The target was a bacterial DUF4911 domain-containing protein: MVPTEKTKKFLLNKEGIGFFKAILESYEDVGVFSVLDGKKGLIEVIYPGCFEKDLLAIIDDMGRYALVFKEVDGD

The starting binder was an antibody Fv, its heavy (HC) and light (LC) chains each numbered sequentially: VH: QVQLQQSGTELMRPGASVKISCKAFGYTSDPQEINWMKQRPGQGLDWIGYIFLDFDLKTNNRKFKGKATLTVDRSSSTAYMELSSLTSEDSAVYYCARLALEDQYFDYWGQGTLVTVSA VL: DIVLTQSPTYLAVSLGQRATISCRASESVIKYGNDFLHWYQQKPGQPPKLLIYRASNLASGIPARFSGSGSRTDFTLTINPVETDDVATYYCQQSAREPITFGSGTKLEIK

Computed backbone of the complex, before any changes:
Amino acid sequence: MVPTEKTKKFLLNKEGIGFFKAILESYEDVGVFSVLDGKKGLIEVIYPGCFEKDLLAIIDDMGRYALVFKEVDGD
Amino acid sequence: QVQLQQSGTELMRPGASVKISCKAFGYTSDPQEINWMKQRPGQGLDWIGYIFLDFDLKTNNRKFKGKATLTVDRSSSTAYMELSSLTSEDSAVYYCARLALEDQYFDYWGQGTLVTVSA
Amino acid sequence: DIVLTQSPTYLAVSLGQRATISCRASESVIKYGNDFLHWYQQKPGQPPKLLIYRASNLASGIPARFSGSGSRTDFTLTINPVETDDVATYYCQQSAREPITFGSGTKLEIK
Repeated sequence: MVPTEKTKKFLLNKEGIGFFKAILESYEDVGVFSVLDGKKGLIEVIYPGCFEKDLLAIIDDMGRYALVFKEVDGD
Repeated sequence: QVQLQQSGTELMRPGASVKISCKAFGYTSDPQEINWMKQRPGQGLDWIGYIFLDFDLKTNNRKFKGKATLTVDRSSSTAYMELSSLTSEDSAVYYCARLALEDQYFDYWGQGTLVTVSA
Repeated sequence: DIVLTQSPTYLAVSLGQRATISCRASESVIKYGNDFLHWYQQKPGQPPKLLIYRASNLASGIPARFSGSGSRTDFTLTINPVETDDVATYYCQQSAREPITFGSGTKLEIK
């Protein structure tokens, strides 16, 4: 079975993008992200669907570091 | 520093559509998330949805899907809300407000636009 | 949807006394270890004005006689002492989950 690739967009404190990148990279195989607008703090995370729970748990945990995420839908 | 200025009072007939505006003034480095609220006389506030002035991102409360359409003119920093198929239930004051990204409260409000739908 | 239930609906308080307004959420409003529950004051013909953000933080320019307390689902706005300028309707509002919702409102009057 080929895992389904999913994407989510988030707005976060632009100053925290580098920190979140480092955190996400420390977790094996959870996902990658790209910066859609660094000045405004918009990012897109691409991840295997089977890791969605893990990704969201990582994001929730970022509150310990004063990173605030807002999931946004780019329809 | 930010100011939101809404268009004026609208007197409408049932079945018509109305488009009201919310123009943002002032510099900010934060994304400008413009939210819309409905308040009928003597009642509380209903959240309609939001649109960004900075991106092609928007969301409607399911309660208002098909009733309210949110659009933006980025060049003029103006958000619009169009109400379709007006009925007397749409008579209300409509507010635009900016959501503060970090604390998630509405920090700047427009003055409100009264929409009256009469038979 | 998170329903915010305010009590009382109407509150009459003598000048100089304490006013207490309750807001109860149908689900926790905690996000990232913080309560995303806010309080607003609204006078006729005006938009709401922020008083308290994230349960207990006093907004800039708001007198210290306003205070907020509570966590998770049960919140209180306190006005002590009540002054004539406080005649208004008060709303709680949550931003923890979409759709954003407001409480039903509490109208404060002076006896």

All the structures and effects that follow were predicted by a model, and none was verified by experiment.

We begin with a mutant that combined HC E33V in CDR-H1 with LC Y32M in CDR-L1. The starting binder could not be placed reliably on the target, so neither old residue had known partners. The predicted grip loosened, and the starting design remained the reference, our best so far. The mutant's placement was also uncertain, leaving no contacts to explain the loss.

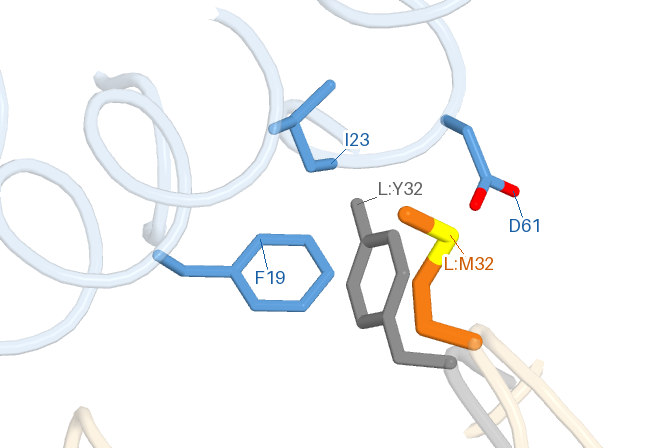
LC Y32M near target F19, I23 and D61, with the old binder laid onto the new pose (old side chain gray, new one orange, target residues blue). These views use one predicted model apiece and draw its polar contacts as dashes; the text goes by what most predictions agree on, which may be fewer bonds.

Next, the same tyrosine was changed alone, as LC Y32Q. In a word, predicted binding soared, and this became the reference. The glutamine hydrogen-bonded to the target backbone at I59, L67 and F69 and rested against D60 and F69, while its own backbone bonded to D60. An amide both donates and accepts hydrogen bonds, which probably let it anchor the loop to exposed main chain.

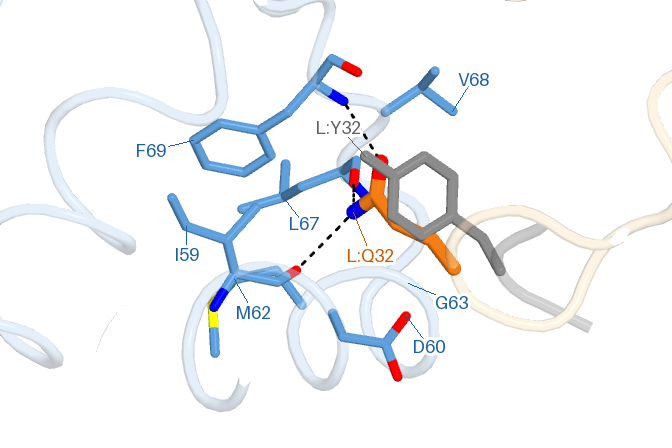
LC Y32Q among target I59, D60, L67 and F69.

Then came HC L101G with LC Q32M. The leucine, in CDR-H3, had only grazed target L11, L12, N13 and V68; the glutamine held those backbone bonds. This binder was predicted to fall far short of the reference. It no longer settled convincingly on the target. Methionine lacks the amide and glycine can make a loop floppy, so either could have been responsible.

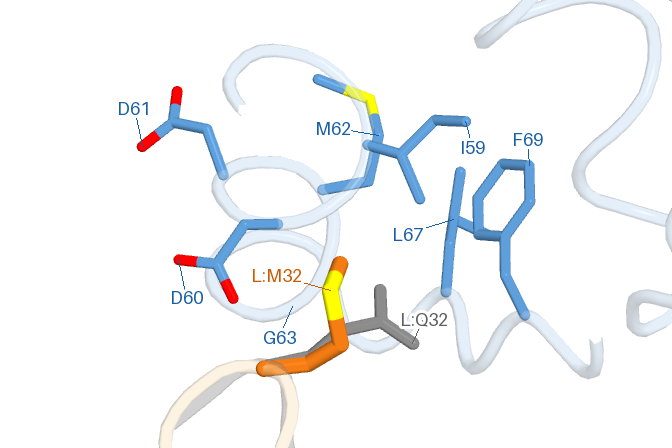
LC Q32M near target I59, D60, L67 and F69, with the mutant laid onto the earlier design's pose.

What about LC K31S with LC Q32R? The lysine, like its glutamine neighbor, had bonded to the backbone of target F69. The modelled hold weakened. Serine made no lasting contact, and arginine lay against target G63, keeping only the bond to F69. The thinner hydrogen-bond network probably outweighed new packing by HC L101 and HC E102 on target F69.

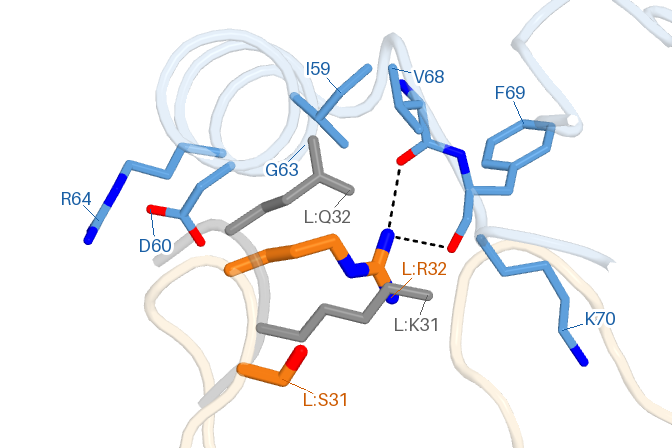
LC Q32R and LC K31S beside target I59, D60, G63 and F69.

Over on the heavy chain, HC L57I was paired with HC L101F. The first leucine, in CDR-H2, had touched target V72, and the second had skimmed the patch around L11. The direction of predicted binding was upward, and both replacements entered the reference. Isoleucine reached target L42 as well as V72, while phenylalanine settled against L11, L12, N13 and V68. Fuller coverage of this largely nonpolar surface seemed to help, though the credit could not be divided.

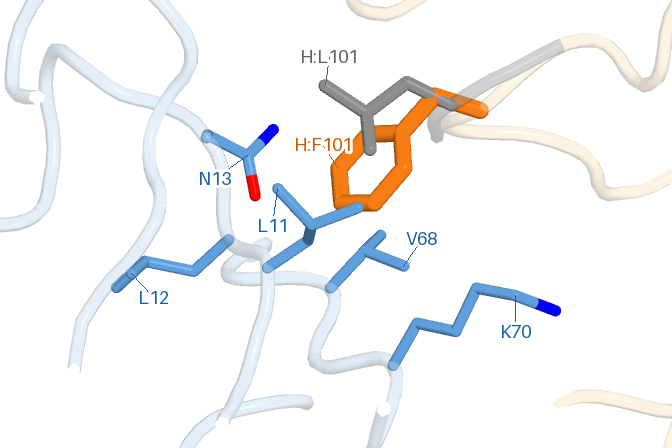
HC L101F with target L11, L12, N13 and V68.

The next mutant carried HC P31W and HC F101M, exchanging that phenylalanine and a CDR-H1 proline that had rested on target L11 and K40. In computed binding, it trailed the reference badly. Tryptophan kept only target L11, and methionine merely brushed V68. Lost packing at either site could have explained the drop.

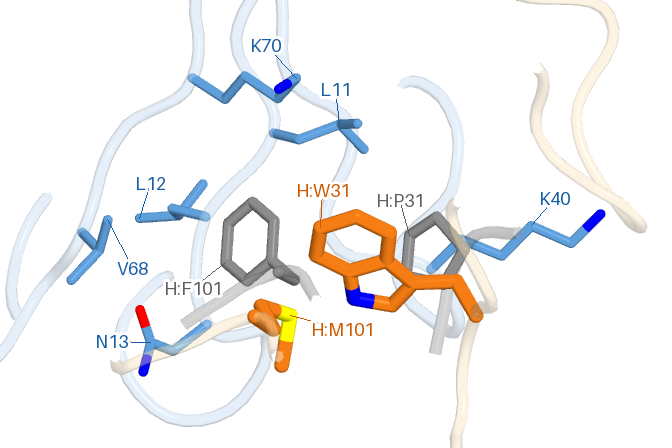
HC F101M and HC P31W near target L11, N13, K40 and V68.

Now consider HC D54T with HC F101L. The aspartate, in CDR-H2, had formed a salt bridge with target K40, and the phenylalanine had spanned the patch from L11 to V68. The predicted grip slackened. Threonine still touched target K40 but had no charge to pair with it, and leucine covered just L11 and L12. Both losses plausibly contributed.

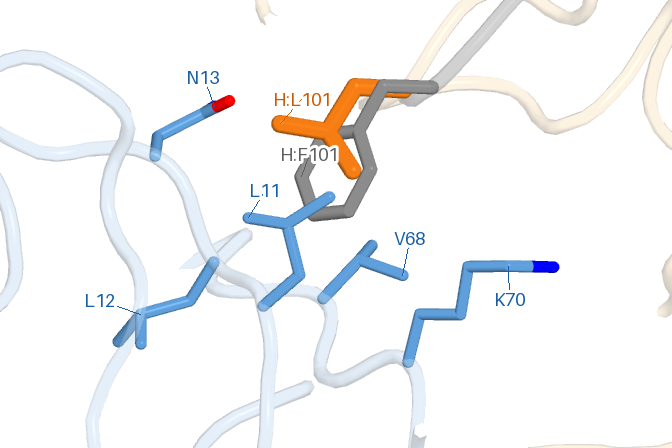
HC F101L beside target L11, L12, N13 and V68.

HC F101L appeared again with LC Q32D, altering both the ring on that patch and the amide on the target backbone. The bottom line for predicted binding was a steep fall. Leucine retained only target L11. Aspartate lost the three side-chain hydrogen bonds and sat near target D60. A carboxylate cannot donate to backbone carbonyls, and repulsion between the two acids probably added to the cost.

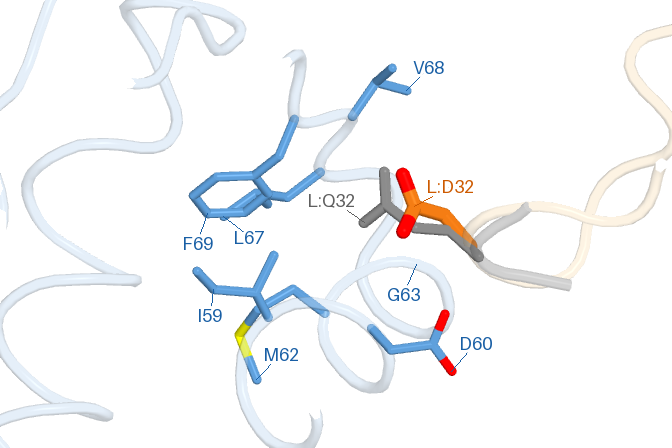
LC Q32D among target I59, D60, L67 and F69.

Another mutant joined HC E102R to LC Q32Y. The glutamate, in CDR-H3, had bonded to target N13 while lying close to the acidic E15; the glutamine had its usual backbone partners. Here was a binder expected to perform far below the reference. Arginine paired with target E15 but approached the positive K14. Tyrosine lay against target I59, D60 and F69 without the side-chain bonds, suggesting that packing was a poor substitute for them.

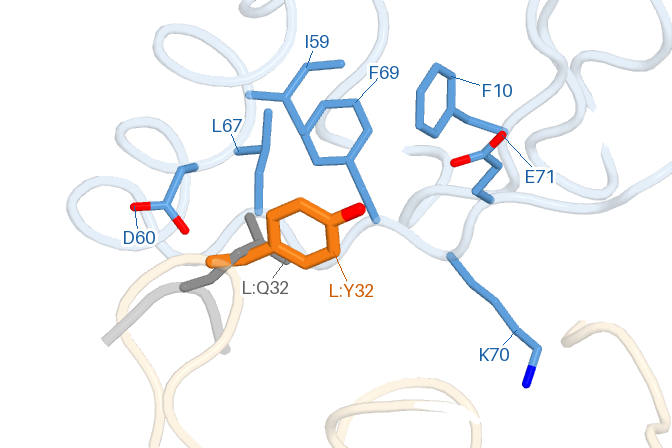
LC Q32Y near target I59, D60, L67 and F69.

A single replacement followed, HC F55I, at a CDR-H2 ring that had covered target L11, D37, K40 and L42. The modelled grip neither tightened nor loosened appreciably, and the reference stood. Isoleucine kept target L11 and K40, which apparently was enough.

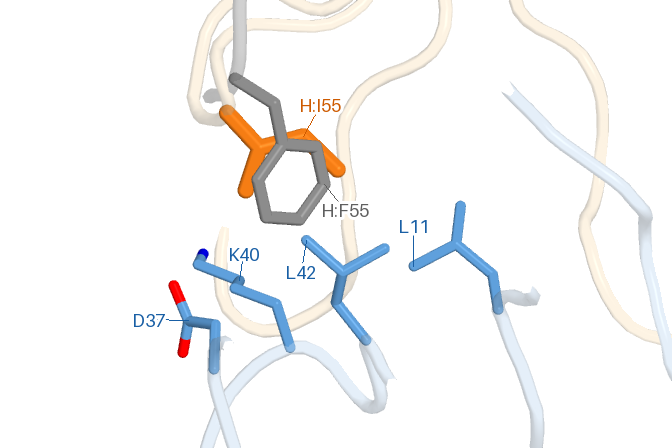
HC F55I with target L11, D37, K40 and L42.

That same ring was changed in a mutant combining HC F55V with HC F52W, where the second phenylalanine, also in CDR-H2, had touched target L11 and V72. In short, predicted binding went down. Valine reached only target K40, and tryptophan only L11. Valine may have been too short or tryptophan too bulky; the pair could not tell us which.

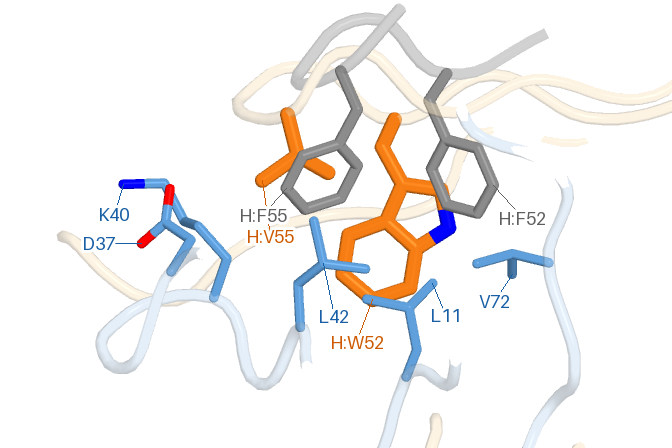
HC F55V and HC F52W near target L11, K40, L42 and V72.

HC F55V was then combined with HC E102F, replacing the ring over target L11 and K40 and the glutamate bonded to N13. This binder was computed to underperform the reference. The new phenylalanine leaned on target N13 and V68 without a hydrogen bond, and valine again held only K40. Since isoleucine had been tolerated, valine's failure to reach target L11 may have mattered.

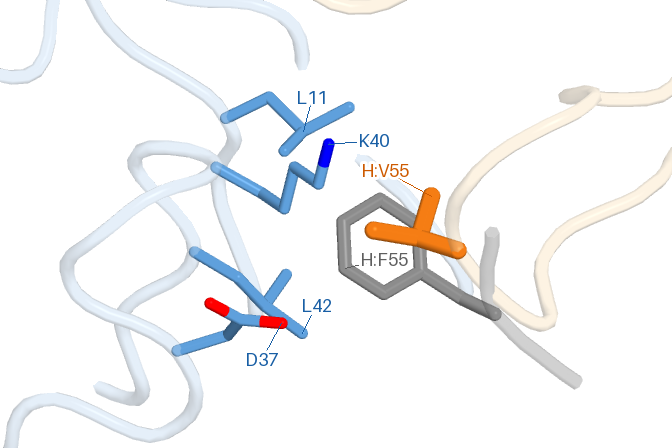
HC F55V beside target L11, D37, K40 and L42.

Next was HC Q104L, at a CDR-H3 glutamine that had scarcely met target K70. The predicted grip tightened, and the leucine joined the reference. It was just as marginal a partner for target K70, so its own contacts did not explain the gain. Elsewhere, HC Y50 bonded to the backbone of target D73, HC L99 met target K70, and HC E102 packed against target N13. Perhaps the loops had subtly reseated.

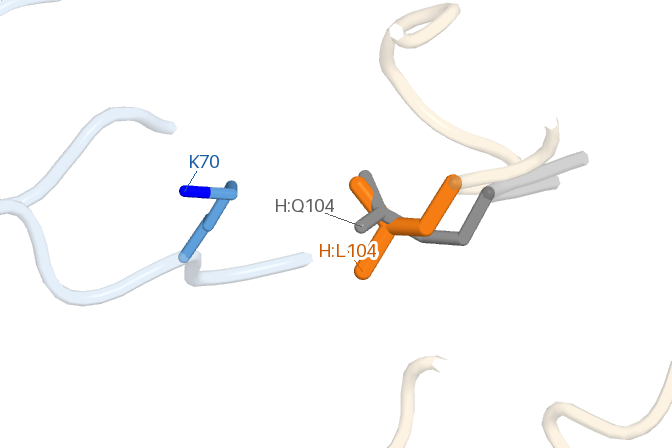
HC Q104L and target K70.

Returning to CDR-H2, HC F52S put a small polar residue in place of the ring on target L11 and V72. The verdict on predicted binding was downward. Serine found no consistent partner, HC F55 came away from target L11, and HC Y50 lost its bond to target D73. The ring probably supported its neighbors as well as covering the target.

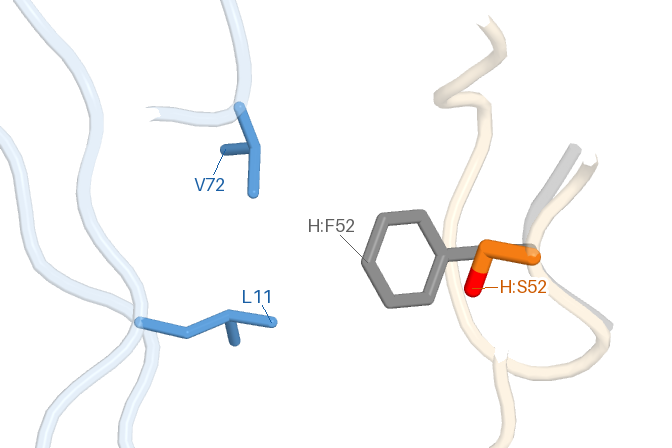
HC F52S with target L11 and V72.

Then HC Y50F was paired with HC L104I. The CDR-H2 tyrosine had supplied that bond to target D73, and the leucine had only brushed K70. This binder lagged far behind the reference in modelled binding. Phenylalanine, lacking the hydroxyl, lost the bond and just grazed target K70, while isoleucine pressed against that lysine. The missing bond was a likely cause, although the branched isoleucine might also have disturbed its loop.

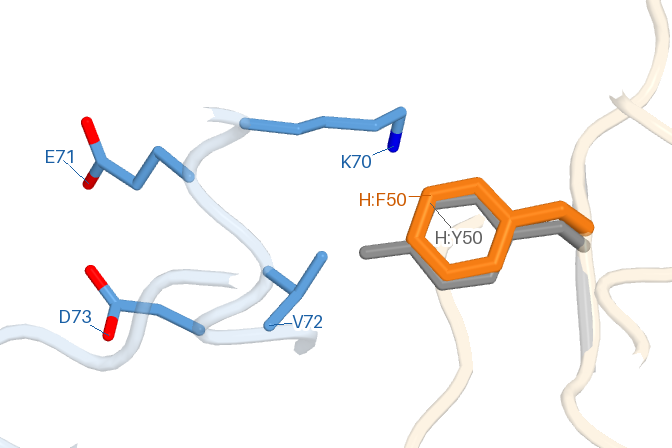
HC Y50F near target K70, E71, V72 and D73.

Now take HC F55W with LC G33F. The phenylalanine had lain across target L11, D37, K40 and L42, whereas the CDR-L1 glycine had no regular contact. The predicted hold strengthened, making this the reference. Tryptophan kept all four partners and added a hydrogen bond to target D37, and the new phenylalanine lay along the target helix at D61, G63 and R64. Either the added bond or the wider footprint could have produced the gain.

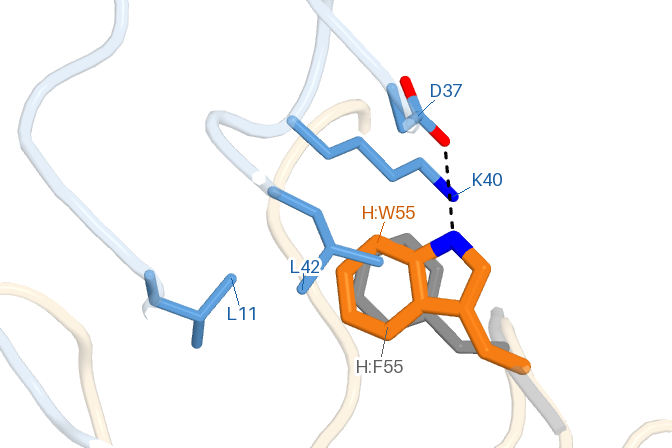
HC F55W among target L11, D37, K40 and L42.

That mutant was the best overall, confidently placed and predicted to bind far better than the start. It carried HC F55W, HC L57I, HC L101F, HC Q104L, LC Y32Q and LC G33F, and its sequence was: VH: QVQLQQSGTELMRPGASVKISCKAFGYTSDPQEINWMKQRPGQGLDWIGYIFLDWDIKTNNRKFKGKATLTVDRSSSTAYMELSSLTSEDSAVYYCARLAFEDLYFDYWGQGTLVTVSA VL: DIVLTQSPTYLAVSLGQRATISCRASESVIKQFNDFLHWYQQKPGQPPKLLIYRASNLASGIPARFSGSGSRTDFTLTINPVETDDVATYYCQQSAREPITFGSGTKLEIK

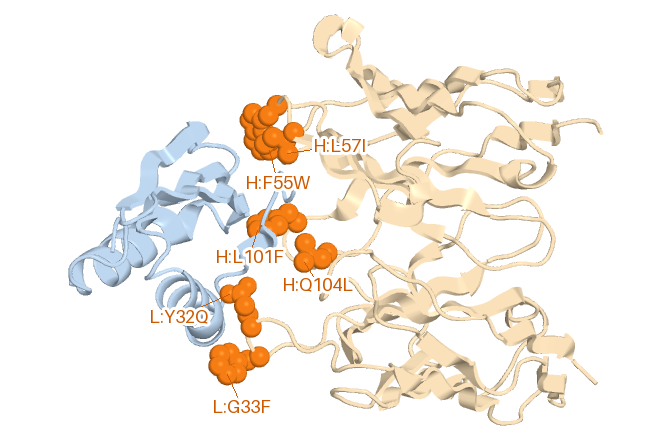
The final complex, with the target pale blue, the binder pale orange and side chains that differ from the start as orange spheres.

So what did this target want? Most clearly, the predictions favored glutamine at LC 32, bonding to the target backbone at I59, L67 and F69. They also favored nonpolar cover over target L11, L42, V68 and V72, supplied by HC F52, HC W55, HC I57 and HC F101. Leucine at HC 104 seemed to help indirectly, and LC F33 extended the interface along the helix. Around these sat polar contacts: the HC Y50 hydroxyl on the backbone of target D73, and salt bridges from HC D54 to target K40, from HC E33 and LC E98 to target K70, and from HC K65 to target D75.

The predictions disfavored tyrosine at LC 32 and serine at HC 52. They also went against methionine or a charge at LC 32, valine at HC 55, and loss of the HC 101 ring, the HC 54 acid or the HC 50 hydroxyl, though those lessons came from paired replacements and were less certain.